# Reading a nanobody interface on ribosomal protein bL27

The target is bL27, a protein of the bacterial large ribosomal subunit. The binder is a nanobody, which reaches its target mainly through three loops, CDR1, CDR2 and CDR3. Every structure and outcome here is computed, not measured: likely, but unverified.

Target sequence: MAHKKAGGSKARQKSRVAGKRLGVKVGSGQKITTGSIIIRQRGRNIAPGPGARLGRDFTIFAAREGKVAFKTKLGKKYVSVS

Starting nanobody: QVQLQESGGGLVQPGGSLRLSCTASESIDNFLFVGWYRQISGKERELVARIYIFYGDTDYSDSVKGRFTITRDNTKNTVYLQMNSLKRGDTAVYYCNAAAIKGDKAEQIWGQGTQVTVSS

Predicted complex (target, then binder):
Amino acid sequence: MAHKKAGGSKARQKSRVAGKRLGVKVGSGQKITTGSIIIRQRGRNIAPGPGARLGRDFTIFAAREGKVAFKTKLGKKYVSVS
Amino acid sequence: QVQLQESGGGLVQPGGSLRLSCTASESIDNFLFVGWYRQISGKERELVARIYIFYGDTDYSDSVKGRFTITRDNTKNTVYLQMNSLKRGDTAVYYCNAAAIKGDKAEQIWGQGTQVTVSS
């Protein structure tokens, strides 16, 4: 019942609503406020450091106001807000 | 749109206790956090306490540690602030604050505030 979409040009348009796109949302050095989402990811590729918290679906968000910094320590990537 | 309703404020003597409640108009299961700020007359709003919903960890300002406790009841979409050993300096308007996920972003939401007055 629910197929279709190959073929006609109309079958592919508007197939995805923006909203849950993965990726880094705030770059290193940028200032953000508490509650801002920093990165959405599928796994624990980047860990939360000081000033950041891990939420549902591996999302990392700011737990304080400050500047974002992406760092690597002992082979592990993390993000902090200072 | 998510709304927050505070209750439980009032007049209390020094040394007394109050419990504030903040009820959200929808489930808090997917919120990033719910917490409380206060505004003491003549000062800027300051964080009092915050609970991060997914893991349940908490933050407190130094001025309230050991006296205030933030808890939640997800089945009632409600967060509580138990305030013990109240001091005159705790007199303020207390605001519930939350961050709810909306798509790629989180939206901050504020309640209208509830007055707590500590006076003999």

Residues are numbered sequentially along each chain. In the starting model, CDR1 and CDR2 cover a target strand. N30 hydrogen-bonds to the target's R56, L32 sits on F61, F54 rests on G55 and R56, and D57 and D59 form salt bridges with R53. R50 reaches the backbone of A63. CDR3 turns to the target's loops, where D104 pairs with K25 and Q108 holds the backbone of T34. This is the first working design.

## Y52E/A106H

Problem: In the working design, Y52 in CDR2 packs on the target's R53, F61 and A63, and A106 in CDR3 packs on I37. I'm deciding whether to order the Y52E/A106H variant. Does it bind better or worse than the working design?

Solution: Far worse, by prediction, so the working design stays. The model no longer finds a dependable placement for the binder. A likely factor is that E52 lacks the aromatic ring that covers F61, though A106H may share the blame.

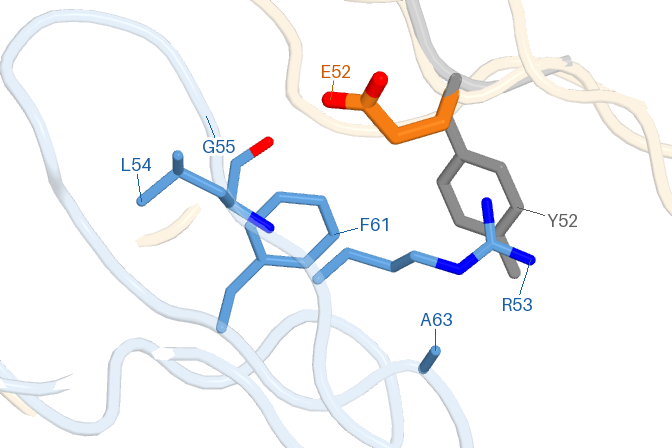
Y52E, with the old side chain gray, the new one orange and target residues R53, L54, G55, F61 and A63 blue; the variant is laid onto the earlier design's pose. The close-ups each come from a single predicted structure, whose polar contacts are dashed; the text follows the consensus of the predictions, so the two can differ.

## L32P/Y55F/A106L

Problem: L32 in CDR1 packs on the target's F61, Y55 in CDR2 on L54, and A106 in CDR3 on I37. If L32P/Y55F/A106L goes into the binder, is the complex more or less stable?

Solution: Much less stable, the model predicts, and the working design is unchanged. The variant has no trustworthy pose. Proline restricts the backbone, so L32P may disturb CDR1, but three mutations arrive together and none can be singled out.

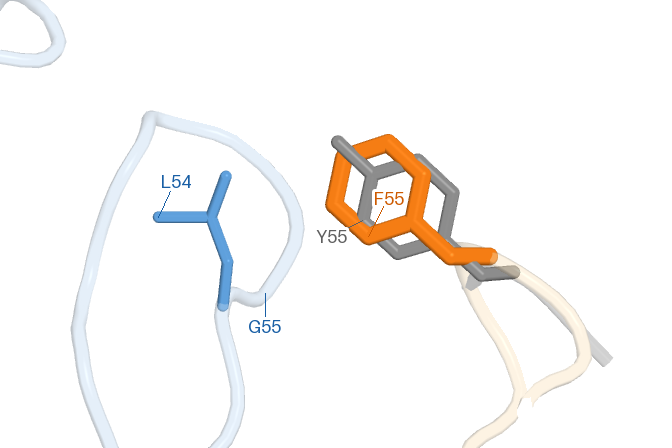
Y55F, with target residues L54 and G55.

## D29W/F54V/Y55E/G103D

Problem: D29 in CDR1 only grazes the target's R56, and G103 in CDR3 only grazes R40. In CDR2, F54 packs on G55 and R56, and Y55 on L54. True or false: with D29W/F54V/Y55E/G103D, the binder no longer binds as well as the working design.

Solution: False; it is predicted to bind better, and all four mutations enter the working design. The pose shifts. W29 now packs on R56, V54 adds contact with L54, and D103 bonds to R40 through its backbone. E55 forms a salt bridge with R53 while its side chain bonds to the backbone of L54. Placing an acid beside R53 plausibly helps, though the gain belongs to the set.

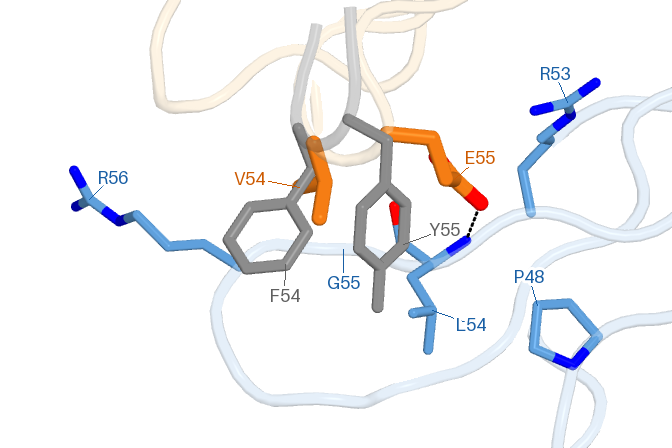
F54V and Y55E, with target residues P48, R53, L54, G55 and R56; the old binder is laid onto the new pose.

## W29D/L32M/T58S

Problem: W29 packs on the target's R56, and L32 on R53 and F61. T58 in CDR2 has no steady target contact. I'm considering the W29D/L32M/T58S variant, which returns position 29 to its starting residue. Does it bind better or worse than the working design?

Solution: Better, according to the prediction, and all three mutations are kept. The pose shifts again. D29 bonds to R56 through its backbone, and M32 stays on F61. F33 gains G35 and F61, and Y52 regains F61, while V54 loses L54, I101 loses F61 and D103 loses its bond to R40. The fuller aromatic cover over F61 may outweigh those losses.

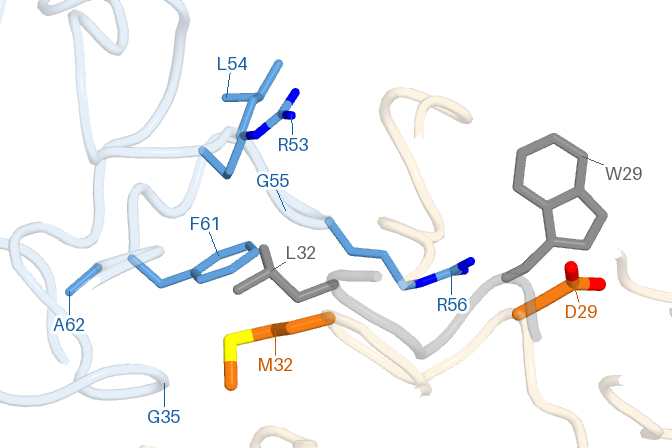
L32M and W29D, with target residues G35, R53, L54, G55, R56, F61 and A62.

## D104W/Q108E

Problem: Both residues are in CDR3. D104 packs on the target's R21 and R40 and forms salt bridges with K25 and R40, while the side chain of Q108 bonds to the backbone of T34. With D104W/Q108E, is the complex more or less stable?

Solution: Far less stable, by prediction, so the working design stands. No reliable pose emerges. Tryptophan has no negative charge to offer K25 and R40, a plausible cause, but Q108E changes at the same time.

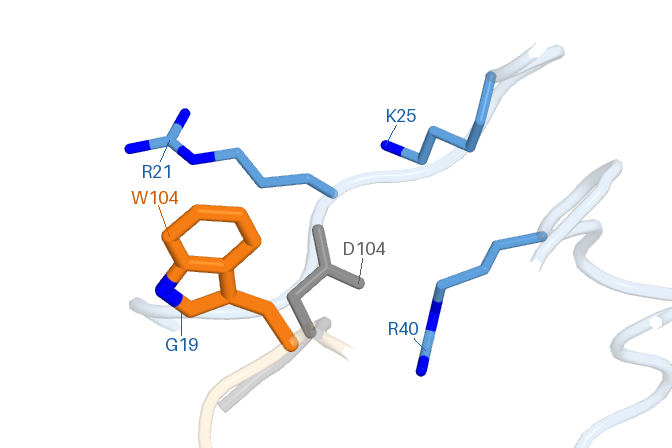
D104W, with target residues G19, R21, K25 and R40; the variant is laid onto the earlier design's pose.

## V34I/E107R

Problem: Neither V34 in CDR1 nor E107 in CDR3 has a steady contact with the target. True or false: with V34I/E107R, the binder falls short of the working design.

Solution: False; the variant is predicted to bind better, and both mutations are carried forward. I34 and R107 also make no steady target contact, so the contacts do not explain the gain.

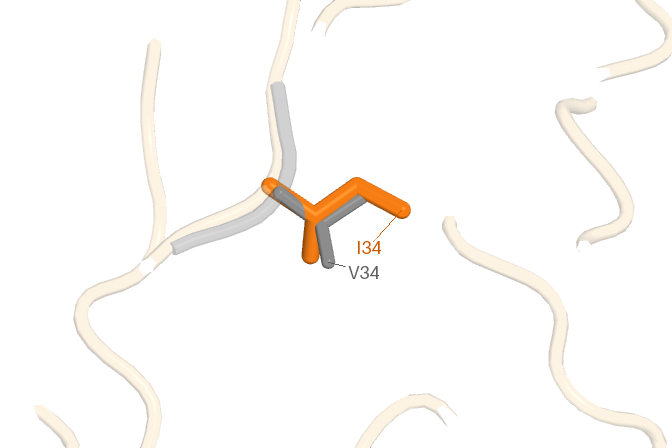
V34I, where no target residue is close enough to be drawn.

## F33S/V54G/D57Q

Problem: F33 in CDR1 packs on the target's T34, G35 and F61. In CDR2, V54 packs on G55 and R56, and D57 forms a salt bridge with R53. Does the F33S/V54G/D57Q variant bind better or worse than the working design?

Solution: Far worse, the model predicts, and the working design is retained. The binder's placement becomes uncertain. The set removes two nonpolar side chains and one charge, any of which could matter.

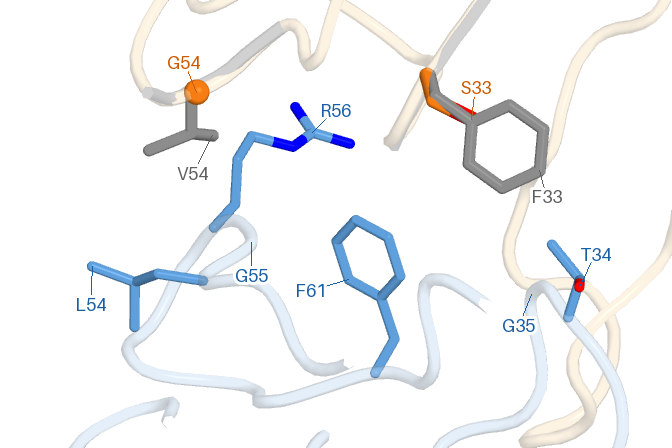
F33S and V54G, with target residues T34, G35, L54, G55, R56 and F61; the variant is laid onto the earlier design's pose.

## F33Y/Y52R/E55D

Problem: F33 covers the target's T34, G35 and F61, and Y52 packs on R53, F61 and A63. E55 has its salt bridge with R53 and its side-chain bond to the backbone of L54. If F33Y/Y52R/E55D goes in, is the complex more or less stable?

Solution: Much less stable, by prediction; the working design stays. The model cannot place the variant with confidence. Y52R puts a positive charge where the target already has R53, so repulsion is a reasonable suspect, but the other two changes are not ruled out.

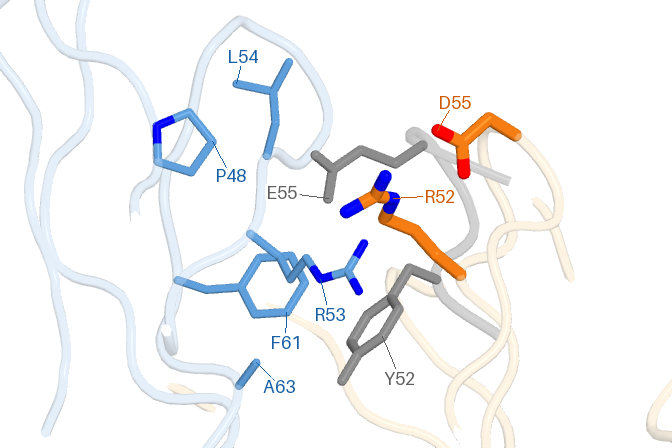
E55D and Y52R, with target residues P48, R53, L54, F61 and A63; the variant is laid onto the earlier design's pose.

## M32L/K102R

Problem: M32 packs on the target's F61, and K102 in CDR3 has no steady target contact. True or false: with M32L/K102R, the binder no longer binds as well as the working design.

Solution: True; it is predicted to bind less well, and the working design is unchanged. Yet L32 still packs on F61, and R102 still has no steady contact. The listed contacts give no reason for the drop.

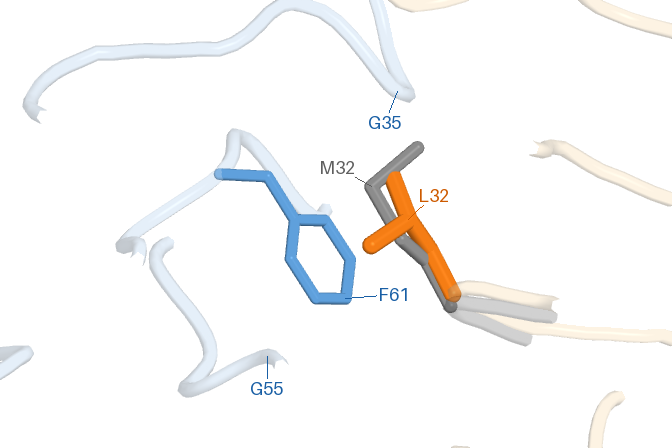
M32L, with target residues G35, G55 and F61.

## F33T/V54G/I101L

Problem: F33 packs on the target's T34, G35 and F61, V54 on G55 and R56, and I101 in CDR3 on I37. I'm weighing the F33T/V54G/I101L variant. Does it bind better or worse than the working design?

Solution: Far worse, according to the prediction, so nothing is carried forward. The modelled pose is again unreliable. Losing the aromatic ring at 33 may contribute, as may losing the side chain at 54.

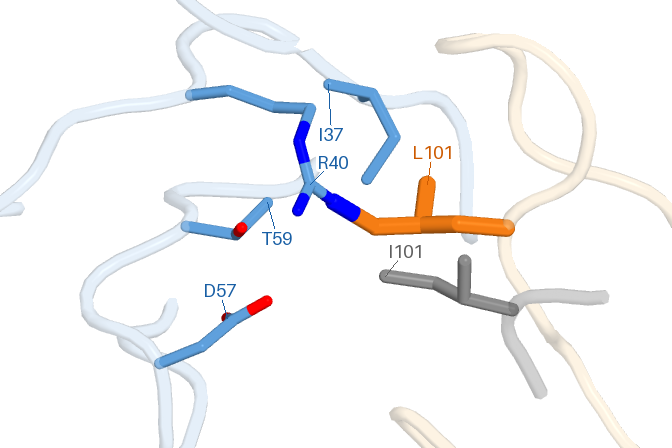
I101L, with target residues I37, R40, D57 and T59.

## N30D/D57N

Problem: N30 in CDR1 hydrogen-bonds to the target's R56, and the binder's D57 forms a salt bridge with R53. With N30D/D57N, is the complex more or less stable?

Solution: Less stable, the model predicts, and the working design remains. D30 gains a salt bridge with R56, while N57 keeps only a hydrogen bond to R53. E55 also loses its bond to the backbone of L54. Giving up the charge at 57 may cost more than the new one at 30 returns, but the pair is not separated here.

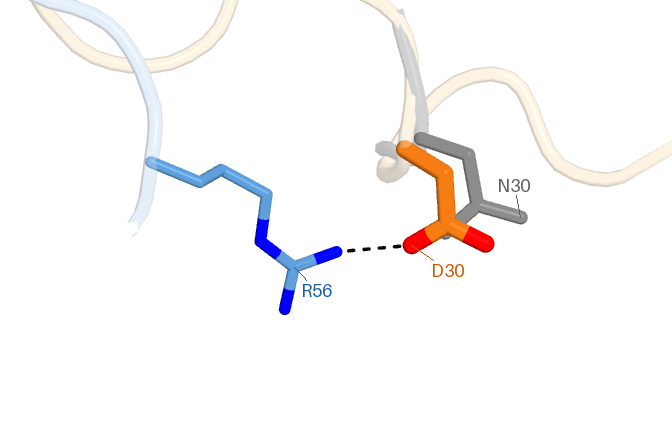
N30D, with target residue R56.

## D29W/Y52D/D104W/Q108H

Problem: D29 grazes the target's R56, and Y52 packs on R53, F61 and A63. D104 packs on R21 and forms a salt bridge with R40, and Q108 bonds to the backbone of T34. True or false: with D29W/Y52D/D104W/Q108H, the binder no longer matches the working design.

Solution: True; predicted binding is far weaker, and the working design holds. The variant lacks a believable pose. Loss of the acid facing R40 is one candidate cause among four mutations.

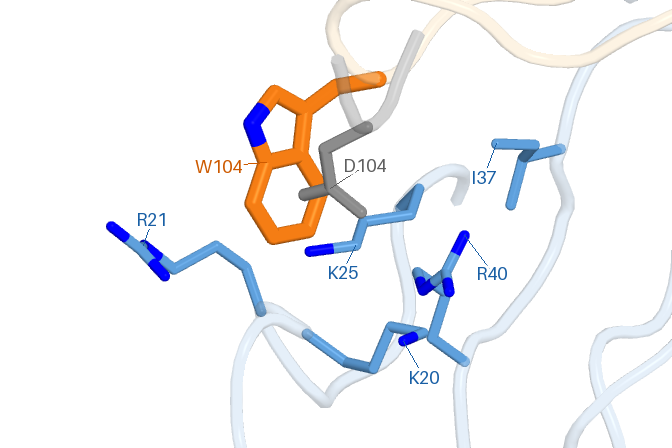
D104W, with target residues K20, R21, K25, I37 and R40; the variant is laid onto the earlier design's pose.

## D29S/R50L

Problem: D29 grazes the target's R56, and R50 in CDR2 uses its side chain to bond to the backbone of A63. Does the D29S/R50L variant bind better or worse than the working design?

Solution: Far worse, by prediction, and the working design stays. S29 bonds to R56 through its backbone, I101 gains T59 and D104 gains G19. But L50 has no steady target contact, and D59 loses its salt bridge with R53. Leucine's side chain cannot hydrogen-bond as arginine's does, which probably contributes.

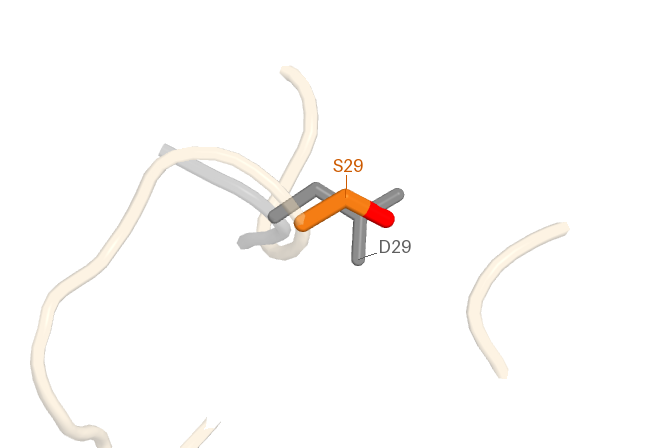
D29S, where no target residue is close enough to be drawn.

## Y52A/V54H/A106S

Problem: Y52 packs on the target's R53, F61 and A63, V54 on G55 and R56, and A106 on I37. If Y52A/V54H/A106S goes in, is the complex more or less stable?

Solution: Far less stable, the model predicts; the working design is kept. No firm pose is found. Alanine is much smaller than tyrosine and has no ring, so Y52A may uncover F61, though the other mutations could contribute.

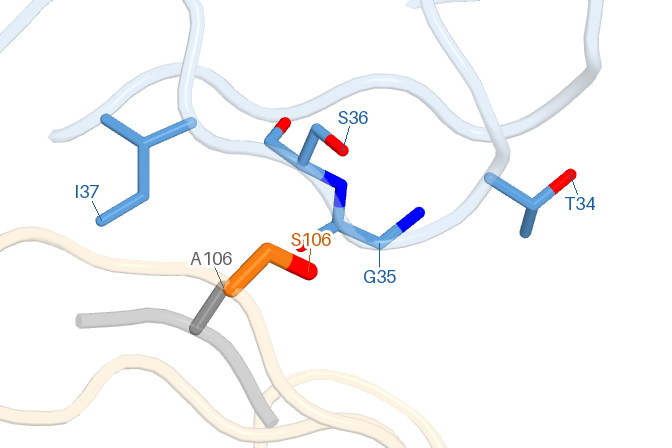
A106S, with target residues T34, G35, S36 and I37; the variant is laid onto the earlier design's pose.

## N30D/A100F

Problem: N30 hydrogen-bonds to the target's R56, and A100 in CDR3 has no steady target contact. True or false: with N30D/A100F, the binder binds less well than the working design.

Solution: False; it is predicted to bind better, and both mutations join the working design. D30 packs on R56 and forms a salt bridge with it, and I101 gains R40 and T59. F100 itself makes no steady target contact. The acid at 30 suits R56, a likely help, but A100F's share is unknown.

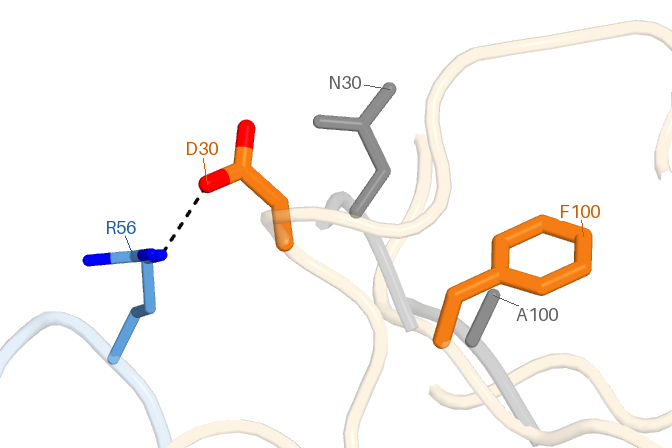
N30D and A100F, with target residue R56.

## D30N/F33P/Y52D/E55D

Problem: D30 has its salt bridge with the target's R56, and F33 covers T34, G35 and F61. Y52 packs on R53, F61 and A63, and E55 holds R53 and the backbone of L54. Does the D30N/F33P/Y52D/E55D variant bind better or worse than the working design?

Solution: Far worse, by prediction, so the working design is untouched. The model gives no dependable pose. Two aromatic rings disappear together, a plausible reason, though the mutations cannot be ranked.

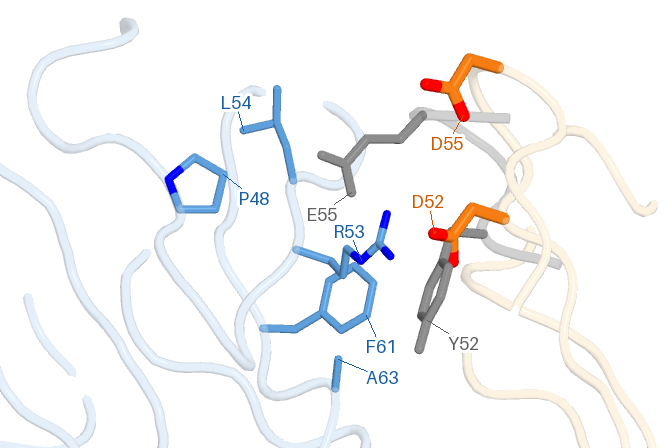
Y52D and E55D, with target residues P48, R53, L54, F61 and A63; the variant is laid onto the earlier design's pose.

## M32Y/R50M/D104W

Problem: M32 packs on the target's F61, and R50 now only brushes T34 and A63. D104 packs on K20, bonds to the backbone of R21 and forms a salt bridge with R40. With M32Y/R50M/D104W, is the complex more or less stable?

Solution: Far less stable, the model predicts, and the working design stands. Y32 reaches G55, T59 and F61 and bonds to the target's own D57. But M50 has no steady contact, and W104 barely meets R40. D30 loses its packing on R56, E55 its packing on L54, and D59 its salt bridge with R53. The lost acidic pairings probably outweigh Y32's new contacts.

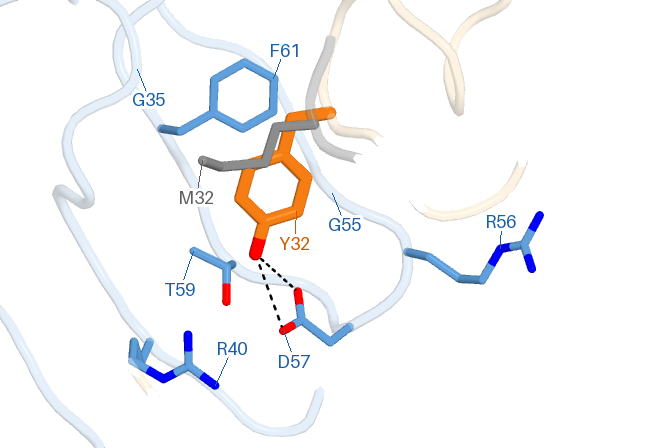
M32Y, with target residues G35, R40, G55, R56, D57, T59 and F61.

## The final design

The last working design, from N30D/A100F, is the overall best, predicted to bind far better than the starting nanobody.

Final nanobody: QVQLQESGGGLVQPGGSLRLSCTASESIDDFMFIGWYRQISGKERELVARIYIVEGDSDYSDSVKGRFTITRDNTKNTVYLQMNSLKRGDTAVYYCNAAFIKDDKARQIWGQGTQVTVSS

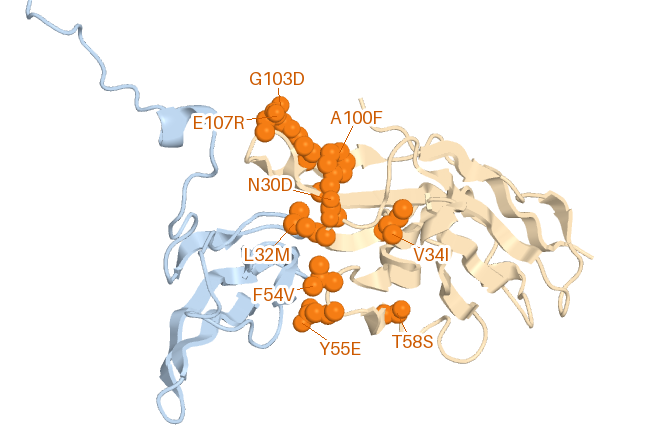
The whole final complex, with the target pale blue, the binder pale orange and the side chains that differ from the start shown as orange spheres.

## What this target wants from a binder

The predictions favor acids facing the target's arginines: D30 toward R56, E55, D57 and D59 toward R53, and D104 toward R40. Both sets that neutralize D57 lose, as do all three with D104W and both with E55D. None of these changes is tested alone.

They also favor a nonpolar, largely aromatic patch around F61, built from M32, F33 and Y52. Every set that replaces F33 or Y52 fares far worse, even when tyrosine replaces F33. V54 suits G55 and R56, while sets with glycine or histidine there fail. In CDR3, small A106 and I101 sit on I37, and Q108 reaches the backbone of T34; sets that alter any of them also lose. R50 is best kept, although its contact in the final model is slight.

What to avoid, then, is removing acids that face arginines, stripping rings from the F61 patch, or placing positive charge beside R53. Some gains, such as V34I/E107R, come without new target contacts, so contacts alone do not tell the whole story.